Substitutions in an antibody Fv against a Lactobacillus Trp repressor-binding protein

The target was the Trp repressor-binding protein from Lactobacillus, possibly a single domain of it: MKKLIAHYSWSGTTKKAAQKLAKKEGADLLEITVPGHVYELGMRQVADLAISQLDNNEYPVIAHDQVPLVSYDQIIVAAPVWSGEPAVPAYSFLNANFPGFYNSMSKKPTITAFFEV

The starting antibody Fv was: VH: QVQLQESGPGLVKPSQTLSLTCSFSGFSLSSSDMVAGWIRQPSGKGLEWLAHIFWMGKTHYNPSLKSRLTISKDTSKNQVSLKITSVTAADTAVYFCARLESPTKGFGSWGQGTLVTVSS VL: DIQMTQSTSSLSASVGDRVTITCRASQSIMISLNWYQQKPGKAVKLLIYWDDDLHSGVPSRFSGSGSGTDYTLTISSLQQEDFATYFCQQYMSYPFTFGQGTKLEIK

The predicted pose of the binder on its target:
């Protein structure tokens, strides 16, 4: 089973967790970043911004290496939890690479979301 | 240093509502990183997760009991509460409150537990 | 729901022994696993989180390992104070679930 962990980290905690998970599961890593310092804020301000972004369907621009995502059997999306939801860049990744994720069935690879604070 | 203390009725009659309170010290529920939950243990049995609540109010419940459970917080009293409606003898257990530090760090702080007996 | 199974309910060992306690998940939990210690009349204590990370203040003789569905807690040199019941717990998905416990008895 070919696995990829696509991860976004705000403080570095999720990055460390993703690296550990990749080693244990034999998965490849894909780092997601957010250009433009969007979330260089305190935790309270990030949480408030995230709520607003999700409520308005506003997703930040993200960056990551171009890899053949369809070649994986499983893609794990790892991100911090902000206000009880996945960090907003996780939604940016899903929207950009798996449009209609919420409407689609039986599409390969299998998407598994994993979230860290 | 976070400390948690459960408070409960000790004895509850069948069909009544069981109310539990968890009081925190060394940490404020108005803080943006507070997550609190409830776990119970019937005598001689294992642990059962019941519910937890995030600092901004989002809740999660064990679906096997969710229609009977309500978790809430009172930031002014620095307390988290759990209610279980329509109790039976199966709800007799030691009830623990605990703080979830993060999804990957587990319940790192637990209260000592409070015994609740459901009996006629 | 993800069922957690600790196949050994009771284990006897002597002070100084190396002890291994096992836990199996009904499906992969991707190292989303904690270990707890419970002594009679005491608050439950977190030992290990995220499969193998040691919680603050826990002695280094405790360690965790595993992946997928199979996980272990090891005590490298058993001490008198380690007499307790040990629980694994998964947090891969709601509801969070615990193993039934393994009671460690000192010979």
């Amino acid at each position: 089973m070919k696995k990829l962990i696509a991860h976004y980290s705000w403080s570095g905690t999720t990055k460390k967790a993703a690296q550990k998970l990749a080693k244990k599961e034999g998965a490849d890593l894909l780092e997601i970043t957010v250009p433009g310092h969007v979330y260089e804020l305190g935790m309270r301000q990030v949480a408030d911004l995230a709520i607003s972004q999700l409520d308005n369907n506003e997703y930040p621009v993200i960056a990551h290496d171009q890899v053949p995502l369809v070649s994986y059997d499983q893609i794990i999306v790892a991100a911090p939890v902000w206000s009880g939801e996945p960090a907003v860049p996780a939604y940016s990744f899903l929207n950009a690479n798996f449009p209609g994720f919420y409407n689609s069935m039986s599409k390969k690879p299998t998407i598994t979301a994993f979230f860290e604070v | 240093q976070v400390q948690l203390q459960e408070s409960g009725p000790g004895l509850v009659k069948p069909s009544q509502t069981l109310s539990l309170t968890c009081s925190f010290s060394g940490f404020s529920l108005s803080s943006s990183d507070m997550v609190a939950g409830w776990i119970r243990q019937p005598s001689g049995k294992g642990l059962e997760w019941l519910a937890h609540i995030f600092w901004m109010g989002k809740t999660h419940y064990n679906p096997s009991l969710k229609s009977r459970l309500t978790i809430s917080k009172d930031t002014s009293k620095n307390q988290v509460s759990l209610k279980i409606t329509s109790v039976t003898a199966a709800d007799t257990a030691v009830y623990f409150c605990a703080r979830l530090e993060s999804p990957t760090k587990g319940f790192g702080s637990w209260g000592q537990g409070t015994l609740v007996t459901v009996s006629s | 729901d993800i069922q957690m199974t600790q196949s050994t309910s009771s284990l006897s060992a002597s002070v100084g022994d190396r002890v291994t306690i096992t836990c199996r998940a009904s499906q992969s939990i991707m190292i989303s696993l904690n270990w707890y210690q419970q002594k009679p009349g005491k608050a439950v204590k977190l030992l290990i989180y995220w499969d193998d990370d040691l919680h603050s203040g826990v002695p280094s003789r405790f360690s965790g390992s595993g992946s997928g569905t199979d996980y272990t807690l090891t005590i490298s040199s058993l001490q008198q104070e380690d007499f307790a019941t040990y629980f694994c717990q998964q947090y891969m998905s709601y509801p969070f679930t615990f193993g039934q416990g393994t009671k460690l008895e000192i010979k």

All the structures and effects on binding described here were predicted by a computer model, and none was measured at the bench.

The first candidate changed L:Ile31 to Arg in CDR-L1 and came out behind the starting design in the prediction. (H: and L: mark the antibody's heavy and light chains, each numbered sequentially, and target residues carry no prefix.) The isoleucine had rested against the helical residues Lys20, Leu21 and Lys24. The arginine variant could not be placed reliably, but a longer, positive side chain would plausibly sit poorly between two lysines. The start remained the reference, meaning the best design so far, on which each new candidate was built.

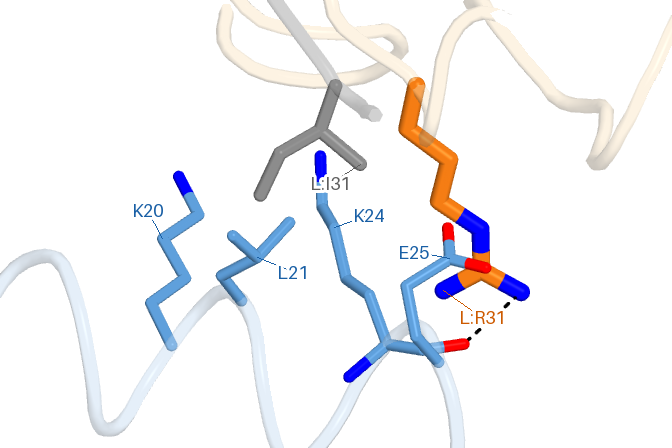
L:Ile31 to Arg beside Lys20, Leu21, Lys24 and Glu25, with the old side chain gray, the new one orange and target residues blue. The close-ups each come from a single predicted structure, whose polar contacts are dashed; the description keeps to bonds found in a majority of the models.

Changing H:Ser32 to Lys in CDR-H1 put the next candidate behind the reference. The serine had only grazed Met43, and no trustworthy structure emerged for the lysine. Its length, or its charge near Arg44, may have been unwelcome. Serine stayed.

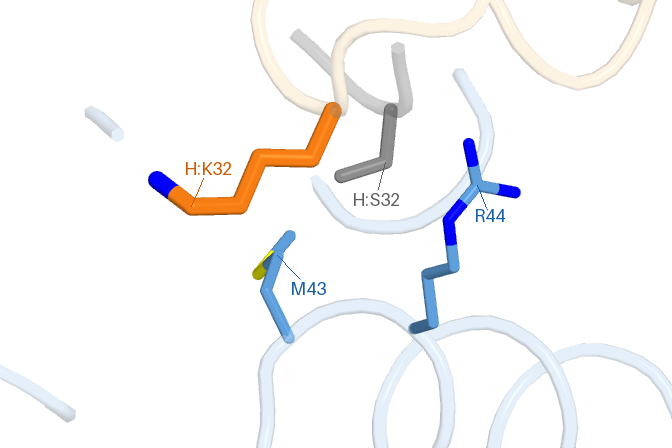
H:Ser32 to Lys, shown with the target's Met43 and Arg44.

The substitution L:Met30 to Leu in CDR-L1 came out ahead in the prediction. Methionine had lain against Ile76, whereas leucine also reached Leu21, Glu25 and Thr112, spanning helix and strand. Its branched hydrophobic tip probably filled that junction better. In the heavy chain, H:Ser32 settled against Met43 and H:Phe54 against Val81 and Gly84, although H:Lys58 lost its hydrogen bond to the Gly84 backbone. This candidate became the reference.

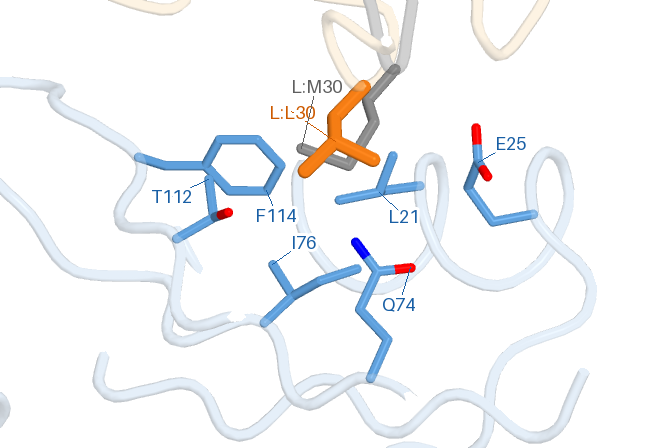
L:Met30 to Leu among the target's Leu21, Glu25, Ile76 and Thr112.

At the same position, L:Leu30 to Ile fell far behind. No dependable pose was available to show what became of the leucine's contacts. The two residues are equal in size and similarly hydrophobic, so shape was the likely cause: isoleucine branches next to the backbone, and leucine one carbon further out. Leucine was retained.

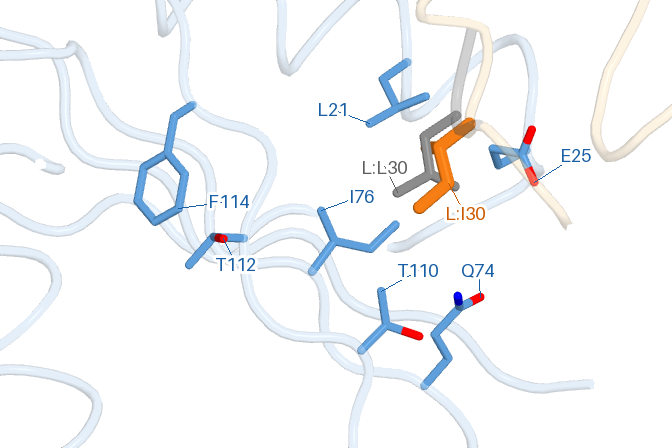
L:Leu30 to Ile, with the target's Leu21, Glu25, Ile76 and Thr112 nearby.

In CDR-H3, H:Ser102 to His came out about level with the reference. Serine had sat against Val117, which histidine only brushed. Meanwhile Glu116 lost its contact with H:Pro103 and gained one with H:Lys105. These small shifts may have offset each other, and the substitution was not kept.

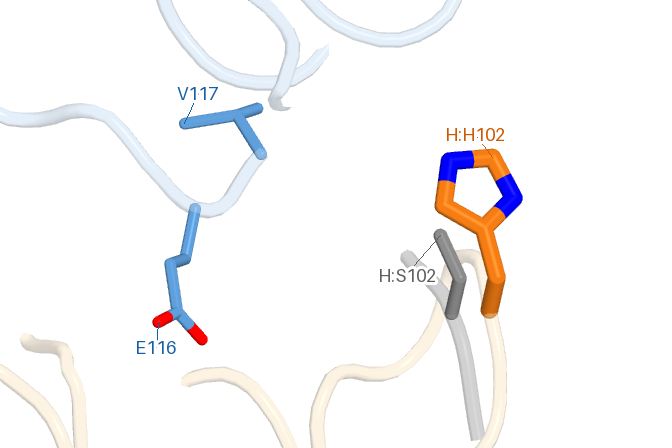
H:Ser102 to His next to the target's Glu116 and Val117.

Another candidate changed H:Ser102 to Tyr, and the prediction hardly moved. The aromatic side chain met Val81 in place of Val117, and H:Pro103 again parted from Glu116. The position seemed to have room for larger residues without rewarding them, so the reference kept its serine.

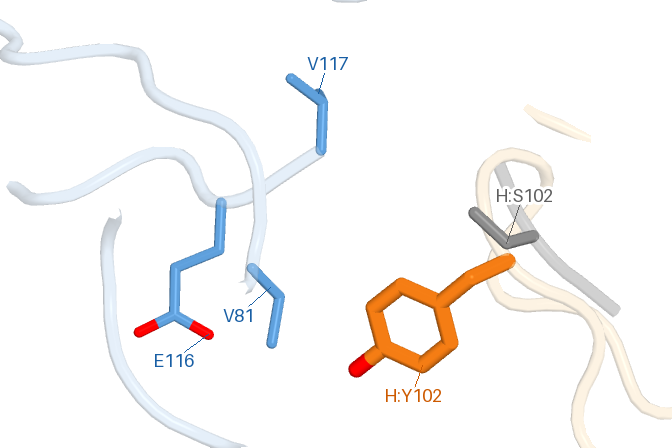
H:Ser102 to Tyr, shown with the target's Val81, Glu116 and Val117.

One residue along CDR-H3, H:Pro103 to Asp finished behind in the prediction. Proline had leaned on Thr13 and Glu116, while aspartate scarcely reached either. H:Lys105 picked up a contact with Glu116, but H:Phe54 lost Val81. Placing a negative charge near the acidic Glu116 was a plausible source of the penalty, and aspartate was set aside.

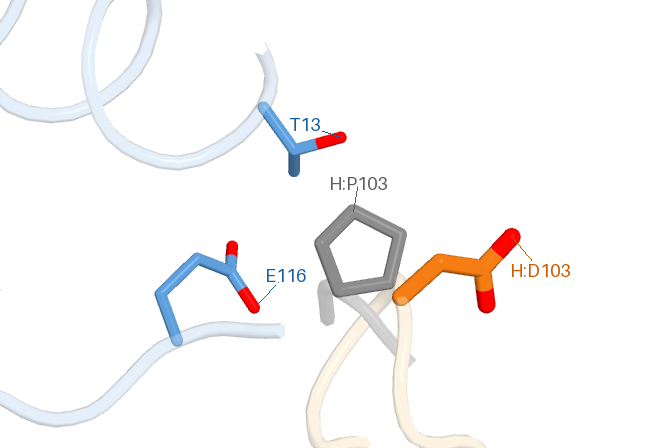
H:Pro103 to Asp beside the target's Thr13 and Glu116.

With H:Pro103 to Gly, the candidate ran about even with the reference. Glycine gave up Thr13 and only skimmed Glu116, but H:Lys105 came against Glu116 and H:Lys58 regained its hydrogen bond to the Gly84 backbone. Since the proline ring could be removed at no evident cost, aspartate had probably suffered for what it introduced. The reference was unchanged.

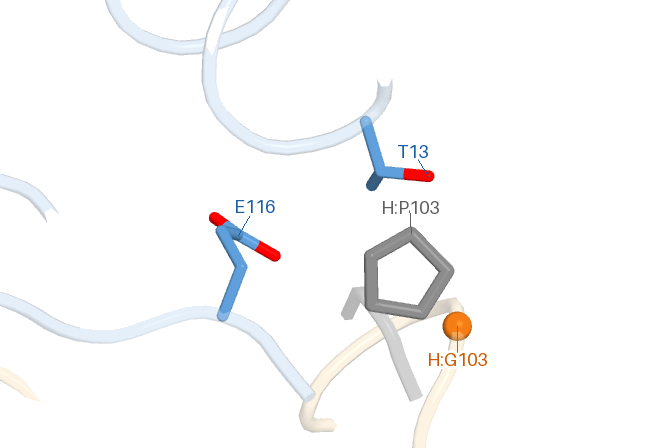
H:Pro103 to Gly beside the target's Thr13 and Glu116.

Back in CDR-L1, L:Ile31 to Phe came out far behind. Where isoleucine had fitted against Lys20, Leu21 and Lys24, the phenylalanine variant could not be positioned with confidence. Phenylalanine is uncharged, so repulsion could not account for both this result and that of arginine. A limit on size or shape would fit both. Isoleucine stayed.

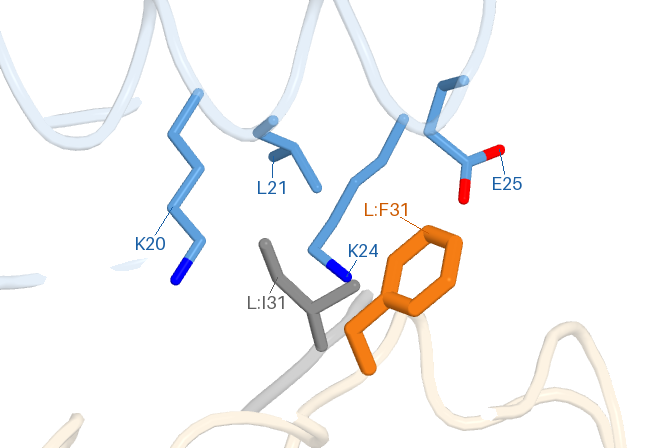
L:Ile31 to Phe, shown with the target's Lys20, Leu21, Lys24 and Glu25.

Changing L:Trp50 to Phe in CDR-L2 moved the design ahead in the prediction. The smaller ring kept the same partners, Ala17, Lys20 and Phe114, and the backbone hydrogen bond to Lys20 persisted. Elsewhere, H:Lys105 gained contact with Glu116 and Val117 as H:Pro103 lost Glu116. The local contacts did not explain the gain, though a single ring may have fitted the same surface more easily. The new reference carried both L:Leu30 and L:Phe50.

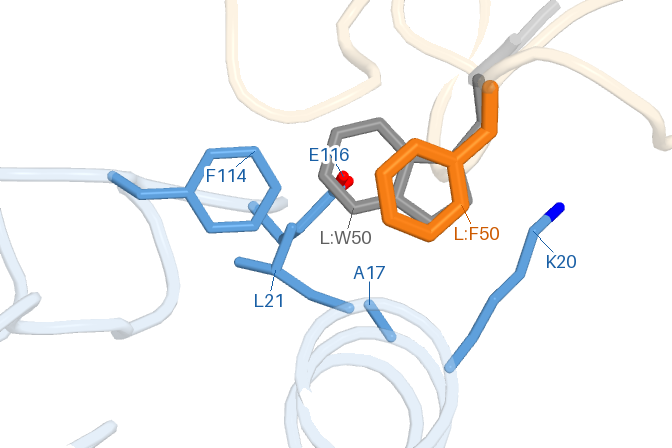
L:Trp50 to Phe among the target's Ala17, Lys20 and Phe114.

On this background, L:Ile31 to Phe was tried again and landed far behind. This time there was a structure to inspect. The ring held on to Leu21 and Lys24 but exchanged Lys20 for Glu25, and the neighbouring L:Leu30 lost both Leu21 and Glu25. The larger side chain appeared to take over surface that its neighbour had been using, which illustrates why a substitution should be judged by the contacts around it as well as its own. It was not carried forward.

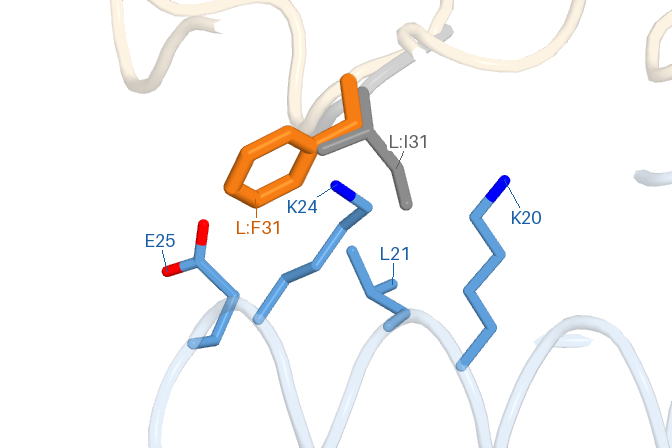
L:Ile31 to Phe in the L:Phe50 background, with the target's Lys20, Leu21, Lys24 and Glu25.

The next candidate combined H:Met56 to Lys in CDR-H2 with H:Pro103 to Gly in CDR-H3, and it came out ahead in the prediction. Methionine had touched only Ser83. Lysine kept that contact, lay against Ile51 and formed a salt bridge with Asp48, a setting suited to its hydrocarbon stem and charged tip. Glycine replaced proline's contact with Thr13 by a backbone-to-backbone hydrogen bond with Val117, perhaps helped by its flexibility or by the amide hydrogen that proline lacks. H:Lys105 let go of Glu116 and Val117.

Glycine alone had made little difference, but that was on an earlier reference, and lysine was never tried alone, so the gain could be assigned only to the pair. Both substitutions entered the reference.

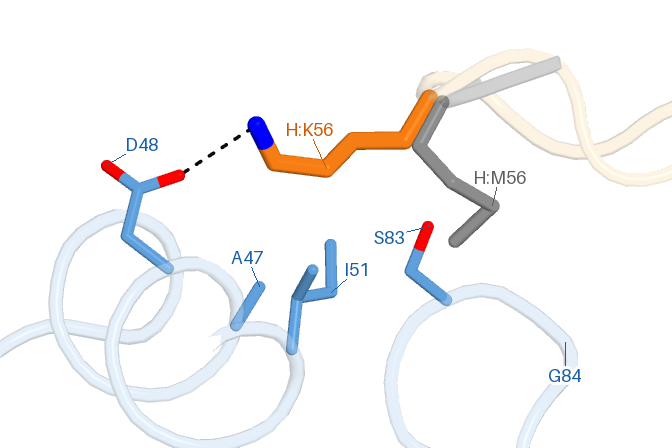
H:Met56 to Lys, shown with the target's Asp48, Ile51 and Ser83.

Pairing H:Lys56 to Thr with L:Leu30 to Lys left the candidate far behind. The short threonine reached only Ser83, forfeiting Ile51 and the Asp48 salt bridge. In CDR-L1, lysine still met Leu21 and Ile76 but lost Glu25, despite their opposite charges. The missing salt bridge and a charge set against hydrophobic residues could each have contributed, and their shares could not be separated. Neither substitution was kept.

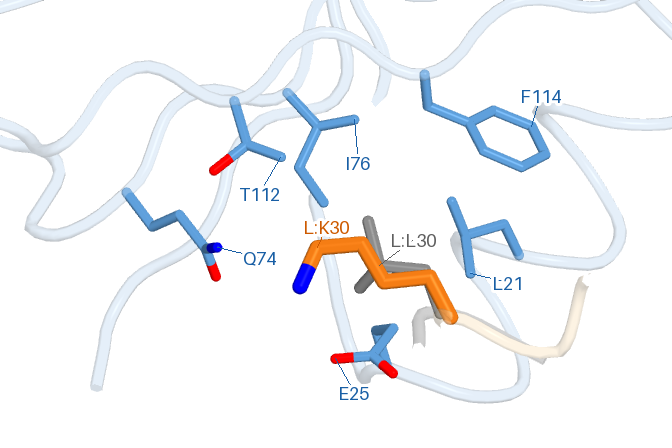
L:Leu30 to Lys among the target's Leu21, Glu25, Ile76 and Thr112.

A candidate with L:Ile31 to Trp in CDR-L1 trailed the reference by a wide margin. It yielded no reliable structure to compare with isoleucine's fit against Lys20, Leu21 and Lys24. Crowding was a reasonable inference, because arginine, phenylalanine and tryptophan are all larger than isoleucine and all came out behind.

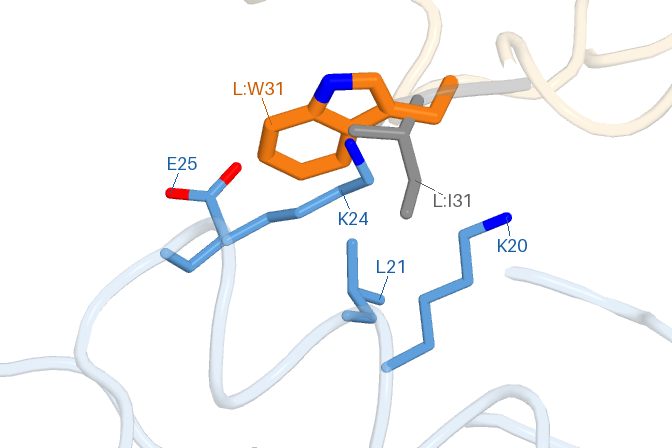
L:Ile31 to Trp beside the target's Lys20, Leu21, Lys24 and Glu25.

The best design overall carried L:Met30 to Leu, L:Trp50 to Phe, H:Met56 to Lys and H:Pro103 to Gly. It came out far ahead of the start in the prediction, with a confidently modelled interface.

Its sequence was: VH: QVQLQESGPGLVKPSQTLSLTCSFSGFSLSSSDMVAGWIRQPSGKGLEWLAHIFWKGKTHYNPSLKSRLTISKDTSKNQVSLKITSVTAADTAVYFCARLESGTKGFGSWGQGTLVTVSS VL: DIQMTQSTSSLSASVGDRVTITCRASQSILISLNWYQQKPGKAVKLLIYFDDDLHSGVPSRFSGSGSGTDYTLTISSLQQEDFATYFCQQYMSYPFTFGQGTKLEIK

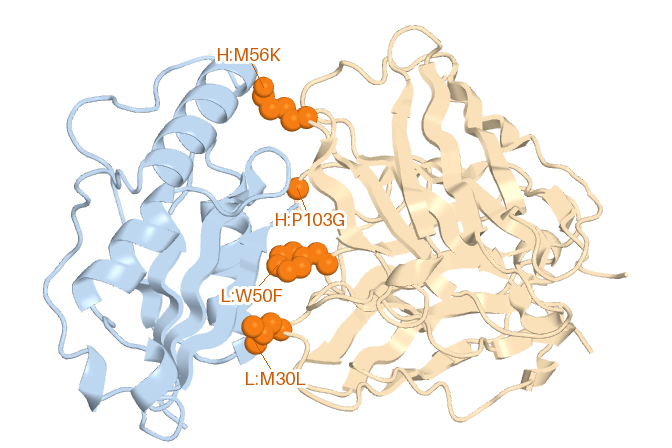
The whole final complex, with the target pale blue, the binder pale orange and the side chains that differ from the start as orange spheres.

In the light chain, the predictions favored hydrophobic side chains of moderate size and particular shape. L:Leu30 spanned Leu21, Glu25 and Ile76, L:Ile31 lay against Lys20, Leu21 and Lys24, and L:Phe50 covered Ala17, Lys20 and Phe114. Beside them, L:Asp51, L:Asp52 and L:Asp53 formed salt bridges with the target's two lysines, although these acidic positions were never varied.

In the heavy chain, the predictions favored a long, positive H:Lys56 reaching Asp48 and Ile51, together with H:Gly103 bonding to the Val117 backbone. The small H:Ser32 was preferred to lysine next to Met43, while H:Ser102 could give way to histidine or tyrosine with little effect. Further support came from positions left untested, chiefly the aromatic H:Phe54 and H:Trp55 around Ser83 and the salt bridge from H:Lys58 to Glu85.

The predictions argued against larger residues in place of L:Ile31, isoleucine in place of L:Leu30 and aspartate in place of H:Gly103, and against replacing H:Lys56 with threonine while putting lysine in place of L:Leu30. Overall, they favored a binder that matched this target's charges and fitted its hydrophobic patches closely, without extra bulk.